An exposed β-strand edge beside a largely nonpolar helical surface poses two chemical problems at once: backbone groups need hydrogen-bond partners, and greasy side chains need cover from water. This site belongs to a LysR family transcriptional regulator from Candidatus Altarchaeota, and the binder is a 76-residue minibinder. All structures and binding effects here are computed rather than measured, and may be mistaken.

Target sequence, possibly a single domain: MKPRARIWIEDRGKPLFGDGKIALLETIEWFGSMNRAAQEFGMSYLHAQKKIKTLEKRLGVKLVETTVGGKHGGGSKLTGKGRRLIKNYKKFRDEVDAVMQKMWDLLLQRRASPSL

Starting binder: MAEAIEEIILRKLLFGEDVEFTVPKAPFEGLTIVIFLKFEDPDDGSEKYLKIIISPEGRMRIRSASASDEKAFKED

The two are predicted to dock like this:
């Protein structure tokens, strides 16, 4: 019965990113490959690339660097701004989760002591 | 004086009080942050929903929500 939070960031009333796009970026960093990350999410490389490019355009910053090379030399990694975005989002998510846990504990405590 | 945020959320849940205040640091300046909370009431198993909105200027508002509010969000 544990509480769940969904978090997303909007720009001018439209969803911009949330848990899903952050997880995609983390997966790109983990594998060093956008194609491998796309496979983990069950989407095509082009679909994953479009999601990232759209996010970059709306934020006005580059988040992923792609090197084109031979079969062994090409890859993808996050930029410094990409890593900072993930770090800031995860810190905020951790803070939200901590607040939710405290709120839940207080709610259960009040149910056990209904004089409140 | 600043109240603990978890107590503010709990008051909204139990008593329906409208709440608005300014957060000291908005982690995504210039953007709106939406937090959708979902949990089961431990007494009757009913689902409860809150929507927390932090404006680009750092104003936090806490509102009652419904399952349809979660469904309207379309994040890929």
């Amino acid at each position: 019965m544990k509480p769940r939070a969904r978090i997303w960031i909007e720009d001018r009333g439209k969803p911009l990113f949330g848990d899903g796009k952050i997880a995609l970026l983390e997966t790109i960093e983990w594998f060093g490959s956008m194609n491998r990350a796309a496979q983990e999410f069950g989407m095509s490389y082009l679909h994953a690339q479009k999601k990232i490019k759209t996010l970059e355009k709306r934020l006005g910053v580059k988040l992923v660097e792609t090197t084109v090379g031979g079969k062994h030399g090409g890859g993808s990694k996050l930029t410094g701004k990409g890593r900072r975005l993930i770090k800031n989002y995860k810190k905020f998510r951790d803070e939200v989760d901590a607040v939710m846990q405290k709120m839940w504990d207080l709610l259960l405590q009040r149910r056990a002591s209904p004089s409140l | 004086m600043a109240e603990a945020i978890e107590e503010i959320i709990l008051r909204k849940l139990l008593f329906g009080e409208d709440v608005e205040f300014t957060v000291p640091k908005a982690p995504f300046e210039g953007l709106t942050i939406v937090i959708f909370l979902k949990f089961e009431d431990p007494d009757d198993g009913s689902e409860k929903y809150l929507k927390i909105i932090i404006s680009p200027e750092g104003r936090m508002r806490i509102r009652s929500a419904s399952a349809s509010d979660e469904k309207a969000f379309k994040e890929d």

The binder's second strand pairs with the target's edge, while its first helix lies against a target helix. Each variant is compared with the parent sequence, the best design so far. Mutations always refer to the binder.

V34R replaces a second-strand valine that touches target W8 and E10 and shares a backbone hydrogen bond with W8. Should the binder carry V34R, its predicted affinity holds steady, and the parent stays. Arginine keeps those contacts and adds a salt bridge to target E10, perhaps too exposed to water to pay off.

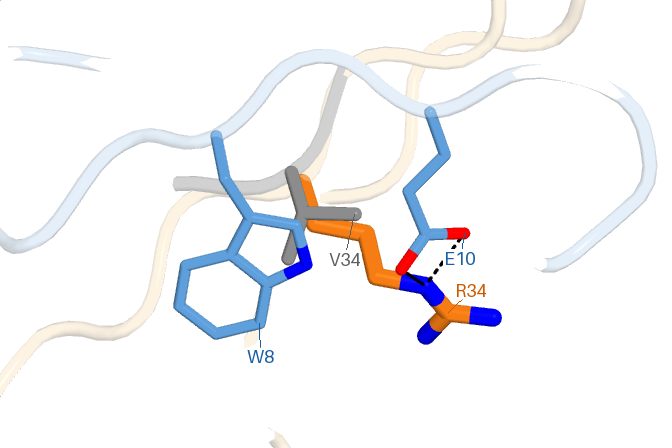
V34R beside target W8 and E10, with the old side chain gray, the new one orange and target residues blue. These views use one predicted model apiece and draw its polar contacts as dashes; the text counts only contacts that most of the models share.

F39G removes a second-strand ring resting on target P3 and W104, while E75D shortens a tail residue that touches target F17 and hydrogen-bonds to the backbone of G18 and K21. This variant's modelled binding underperforms the parent sequence. Both new residues only graze the target, and binder P42 loses target W104 and L108. Either lost bulk or lost reach could be responsible.

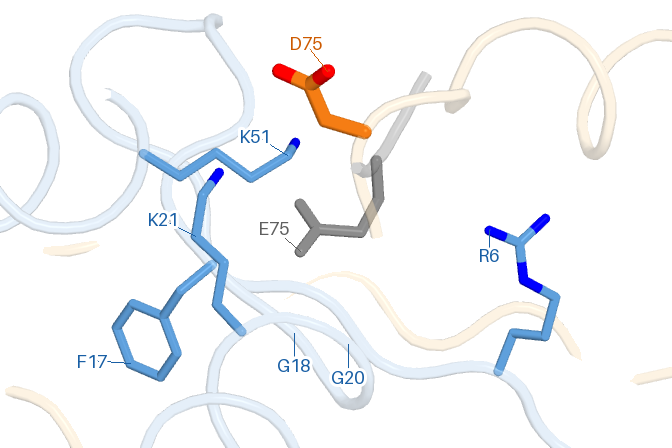
E75D with target F17, G18, K21 and K51.

E6R and F15T alter the first helix, where binder E6 meets target K102 and M103, and binder F15 just brushes target R110. With both applied, predicted binding is enhanced, and they carry forward. The arginine lies against target V99, and the threonine has no lasting contact. Binder M1 and I5 gain target F92 and binder A2 gains target E95, while binder L10 and L14 lose contacts. The helix seems to settle toward its N-terminal end, though neither mutation can be credited alone.

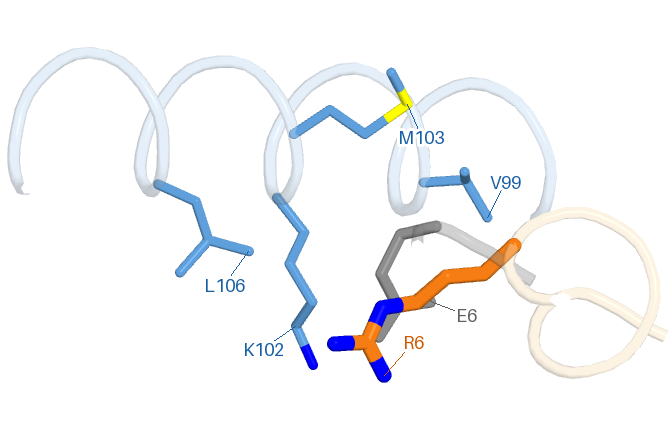
E6R with target V99, K102, M103 and L106.

F28Y, F36L, D69F and F73N come together. The binder's loop residue F28 sits among target I9, F17, L85, N88, Y89 and F92. Its strand residue F36 and tail residue F73 touch target W8, the latter also P15, and its second-helix D69 skims that same tryptophan. With these in place, computed binding is weaker than for the parent sequence. Tyrosine retains only target I9, whereas binder L36 and N73 still reach target W8 and binder F69 makes no stable contact. The vacated pocket is the leading suspect, though this variant does not isolate it.

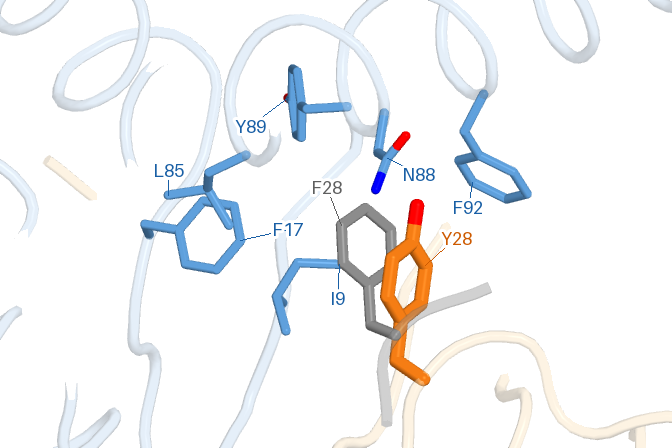
F28Y with target I9, F17, L85, N88, Y89 and F92.

Consider I5T and D43N, at a first-helix isoleucine covering target F92 and V99 and a loop aspartate grazing target R110. The pair is predicted to hurt binding. Threonine hardly reaches target V99, and asparagine finds no partner. A smaller, more polar residue at position 5 plausibly covers this greasy patch less well.

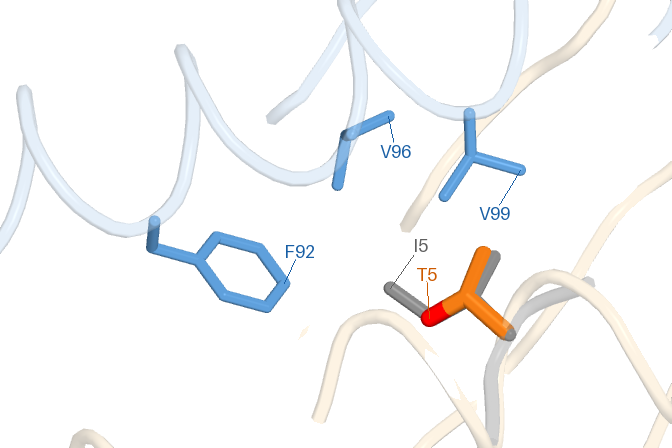
I5T with target F92, V96 and V99.

K38R changes a second-strand lysine that touches target M1 and pairs through its backbone with target R4. Should the binder carry K38R, its affinity is expected to rise, so the mutation joins the parent sequence. The backbone bond persists, but the new side chain sits near the like charge of target R4. These contacts do not explain the gain.

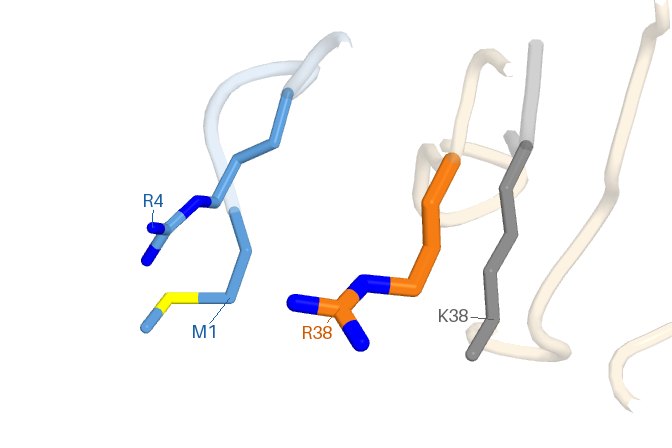
K38R with target M1 and R4.

F28N puts a small amide in place of the loop ring lodged among target I9, F17, L85, N88 and Y89. The F28N variant's predicted binding falls far short of the parent's. Asparagine holds no lasting contact, probably because it is too small and polar for this mostly hydrophobic pocket.

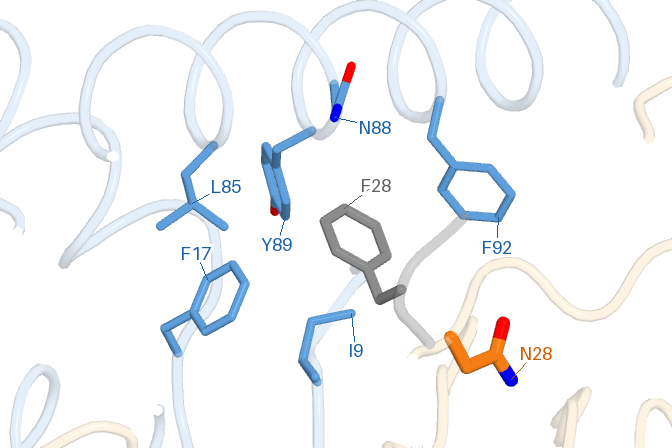
F28N with target I9, F17, L85, N88, Y89 and F92.

F39V trims a strand residue that now rests only on target P3. With F39V applied, modelled binding is maintained, and the parent is unchanged. Valine skims target M1 and P3, while binder E40 picks up target L107. The aromatic ring appears dispensable in this background.

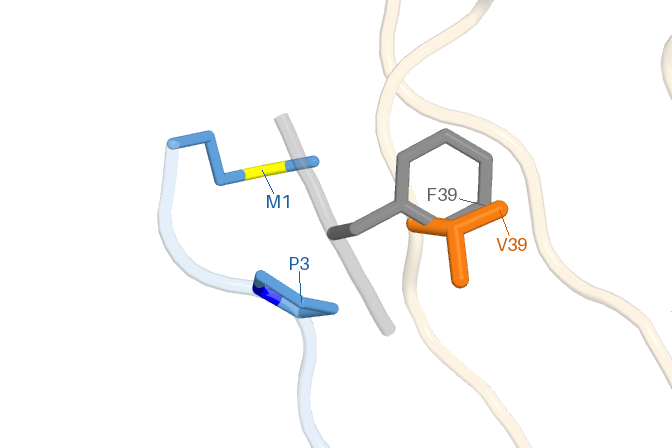
F39V with target M1 and P3.

R38E reverses the charge of the strand residue paired with target R4. With R38E in place, predicted binding is about the same as for the parent sequence, which keeps arginine. Glutamate preserves the backbone bond, touches target M1 and forms a salt bridge with target R4. The cost of desolvating the charges may cancel their attraction.

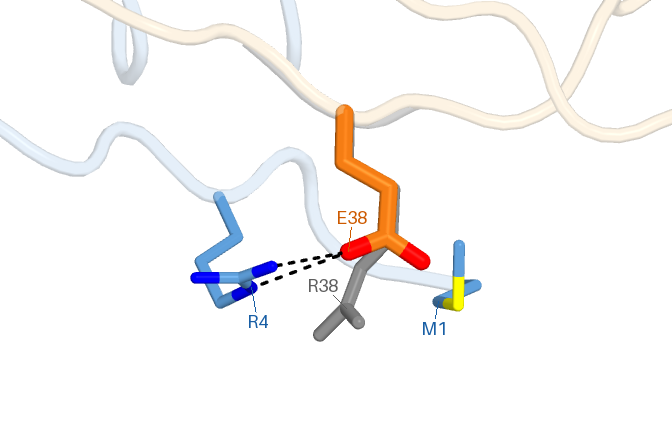
R38E with target M1 and R4.

Now take M1F, L37H, R38A and F73L. The binder's N-terminal M1 touches target F92, its strand residue L37 meets target A5 and M100, its R38 pairs with target R4, and its F73 lies on target R6, W8 and P15. The set is predicted to hurt binding severely. Phenylalanine keeps target F92, alanine keeps the backbone pairing, and leucine retains only target W8. Histidine hydrogen-bonds to the target R4 backbone but loses A5. A polar ring in that nonpolar spot may be costly, although the four effects cannot be separated.

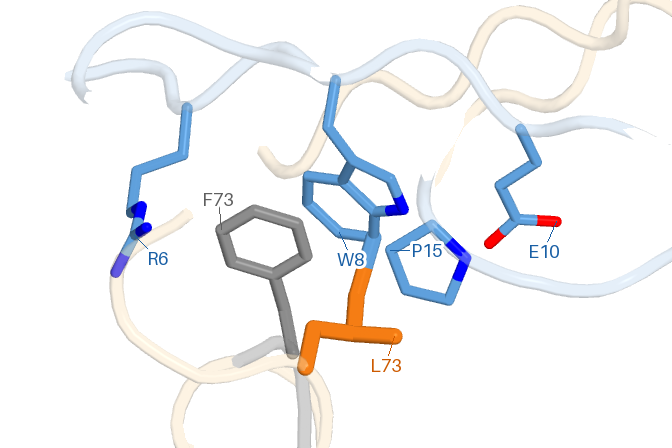
F73L with target R6, W8, E10 and P15.

F28Y, this time alone, adds a hydroxyl to the ring enclosed by target I9, F17, L85, N88 and Y89. Should the binder carry F28Y, its computed affinity falls steeply. Tyrosine has no stable hold on the target, suggesting that the pocket lacks room or a hydrogen-bond partner for the hydroxyl. Together with F28N, this points to a need for both close fit and nonpolar character.

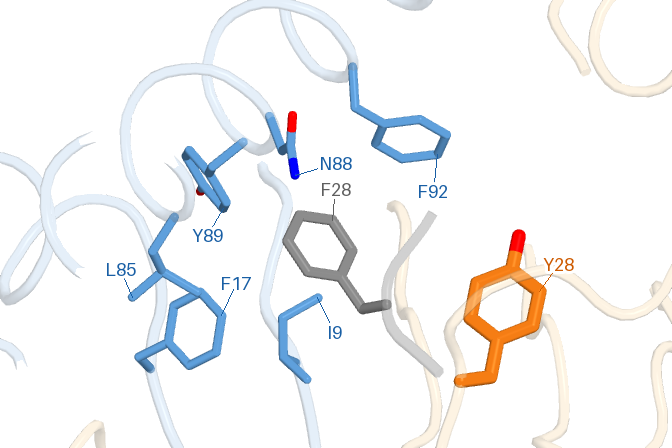
F28Y with target I9, F17, L85, N88, Y89 and F92.

I5L, I9L and L14E change the first helix, and D43L the loop after the second strand. Binder I5 touches target F92 and V99, binder I9 touches target M103, and the other two have no regular partner. This variant's predicted binding outperforms the parent sequence, and all four mutations carry forward. Binder L5 now covers target V96 and V99, binder L9 keeps target M103, and binder L43 reaches target R111, while the glutamate stays free. Binder L13 also gains target M103, and binder P42 gains target W104 and L108. Broader nonpolar coverage along the target helix is the likely shared benefit.

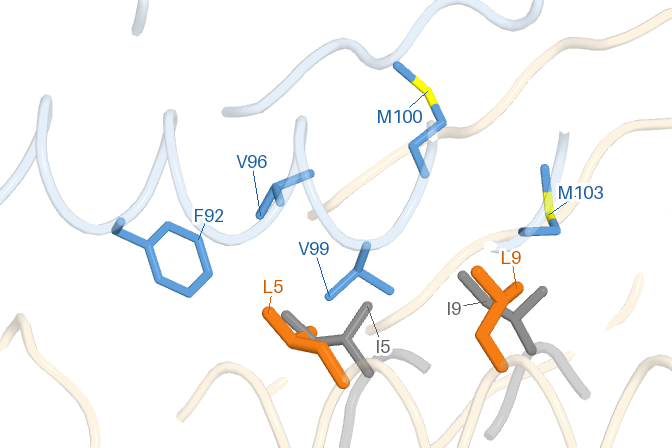
I5L and I9L with target F92, V96, V99, M100 and M103.

E70Q neutralizes a second-helix glutamate that forms a salt bridge with target R6. With E70Q applied, modelled binding is reduced. Glutamine lets go of the target, and binder F39 and P42 lose some contacts too. Since the two side chains are nearly the same size, the charge probably matters here.

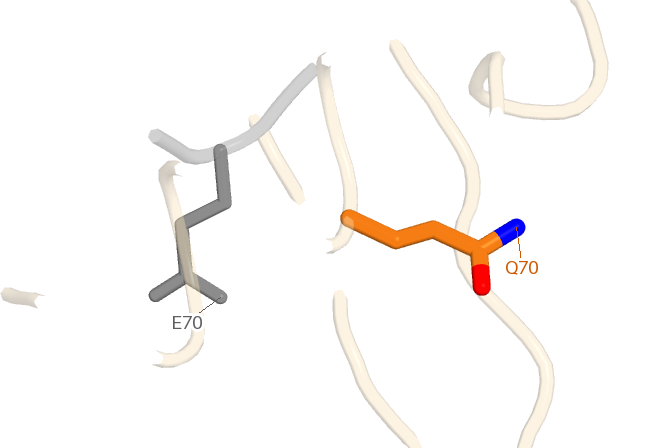
E70Q, with the old binder laid onto the new pose and no target residue near enough to draw.

L9W, E14A, P27L and A72L span both helices and a loop. Binder L9 touches target M103, binder E14 is free, binder P27 rests on target F92, and binder A72 grazes target P15. With these in place, predicted binding is weaker than for the parent sequence. Tryptophan spreads over target V99, M100 and M103, binder L27 keeps target F92, and the other two make no lasting contact. However, binder A2, R6 and L13 lose their partners, so the bulky indole may be propping the helix away.

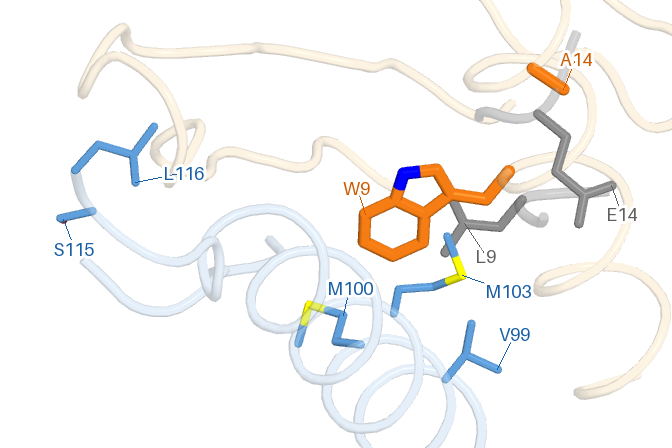
L9W and E14A with target V99, M100, M103, S115 and L116.

Let's look at R38E in the current parent, where the arginine's only contact is its backbone bond to target R4. The mutation leaves predicted binding essentially unchanged and is not kept. The salt bridge to target R4 forms again, suggesting once more that this charge pair adds little net benefit.

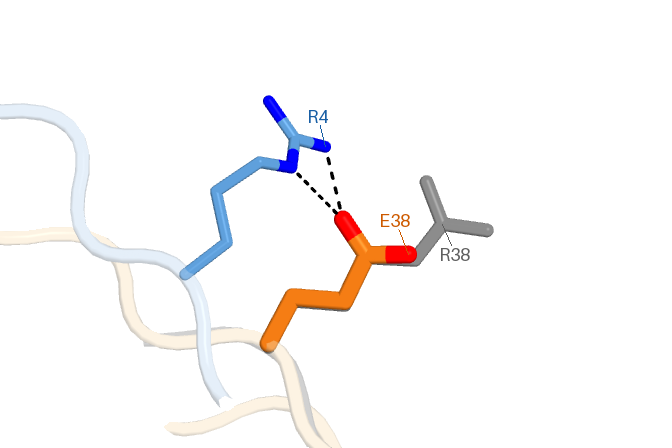
R38E with target R4.

K12M replaces a first-helix lysine with no regular target contact, and D76S a C-terminal aspartate that brushes target K21 and K51. Should the binder carry both, its affinity is expected to fall sharply. Neither new residue engages the target. Binder R6, F39 and P42 lose contacts on the target helix, while binder L10 and L13 gain some. Lost attraction to the target lysines may contribute, but the contacts do not explain so large a drop.

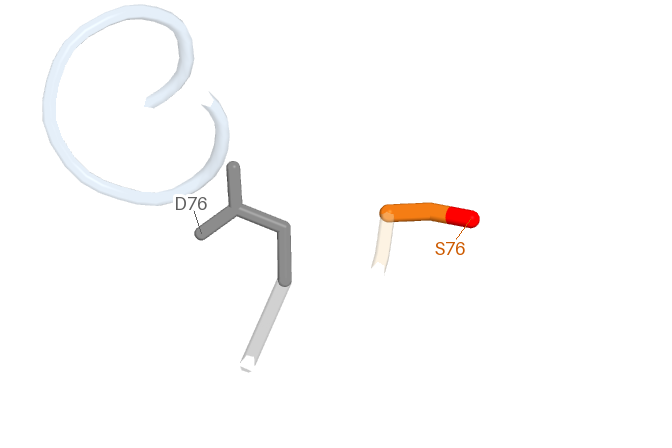
D76S, with the old binder laid onto the new pose and no target residue near enough to draw.

L9K, L31I, V34Q and E75P all alter interface residues. The binder's helical L9 touches target M103, its loop L31 meets target I9, D11 and L16, its strand V34 lies on target W8 and E10, and its tail E75 forms a salt bridge with target K21. This variant's predicted binding underperforms the parent by a wide margin. The binder cannot be placed reliably, so no new contacts can be read. A charge on the nonpolar helix face and the loss of the tail's acid are possible causes.

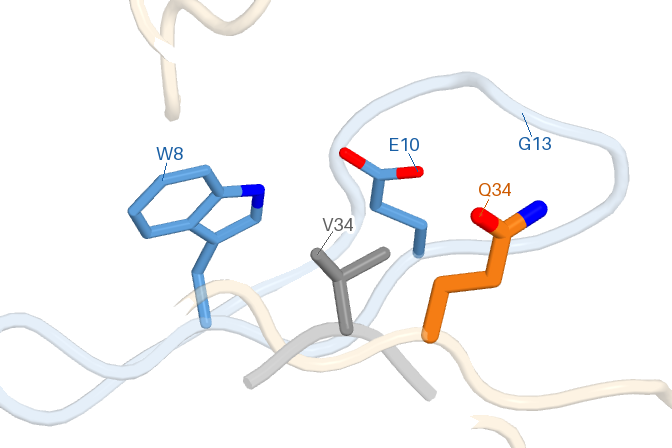
V34Q with target W8, E10 and G13.

L5H, L13F, F39W and A72V arrive together. In the first helix, binder L5 covers target V96 and V99, and binder L13 meets target M103. Binder F39 touches target P3, M103 and L107, and binder A72 skims target P15. With these applied, computed binding is greatly reduced. Phenylalanine adds target L107, tryptophan keeps the old partners, and valine has none. Histidine loses its hold, as do binder M1 on target F92 and binder R6 on target V99. Polarity at position 5 is a plausible cause, echoing I5T, though neither mutation is tested alone.

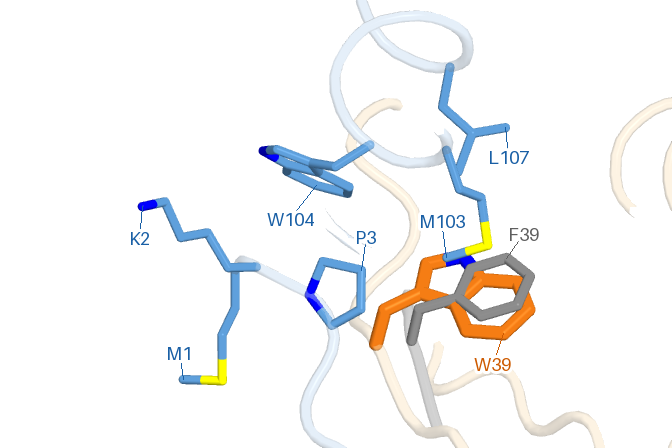
F39W with target P3, M103, W104 and L107.

F73A removes a tail ring lying on target R6 and W8. With F73A in place, predicted binding is about the same as for the parent sequence, which is retained. Alanine still touches target W8, and the backbone of binder D76 gains a hydrogen bond to target K21. The ring seems optional, hinting that the variants containing F73N and F73L suffer mainly from their other mutations.

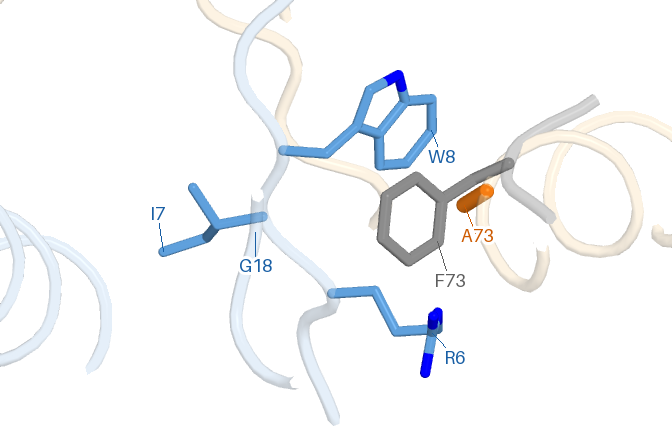
F73A with target R6, I7, W8 and G18.

The best design overall carries I5L, E6R, I9L, L14E, F15T, K38R and D43L. It is predicted to bind far better than the starting binder, and its interface is modelled with confidence.

Final binder: MAEALREILLRKLETGEDVEFTVPKAPFEGLTIVIFLRFEDPLDGSEKYLKIIISPEGRMRIRSASASDEKAFKED

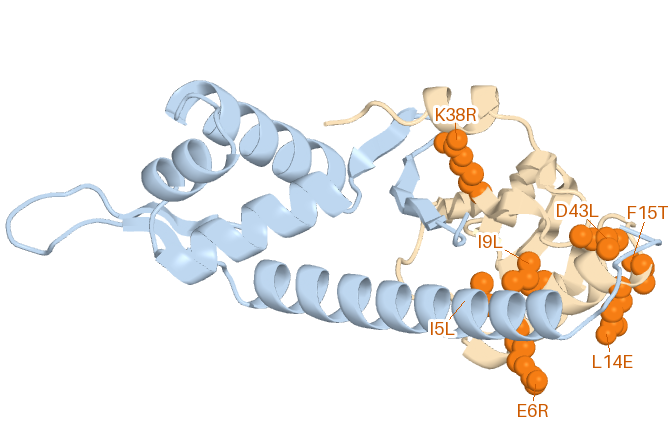
The whole final complex, with the target pale blue, the binder pale orange and side chains that differ from the start as orange spheres.

The predictions favor a binder whose residues 32, 34, 36 and 38 pair through the backbone with target E10, W8, R6 and R4, with nonpolar side chains between them at 33, 35 and 37. The clearest side-chain preference is phenylalanine at binder position 28, in the pocket around target I9, F17 and Y89, where both tyrosine and asparagine are very costly. Along the first helix, the favored design sets leucines at 5, 9 and 13 against target V96, V99 and M103, and binder P42 and L43 extend the cover toward target L108 and R111. Polar residues at 5, and lysine or tryptophan at 9, look best avoided, although that evidence comes from combined mutations.

Charge pairs are favored selectively. Glutamate at binder position 70, facing target R6, is worth keeping, and the acidic tail may be too, whereas added salt bridges from positions 34 and 38 bring no predicted gain. The rings at 39 and 73 can each shrink, to valine and alanine respectively, in the backgrounds tested. Above all, the predictions favor a paired strand, a snug phenylalanine and a continuous aliphatic face against the target helix.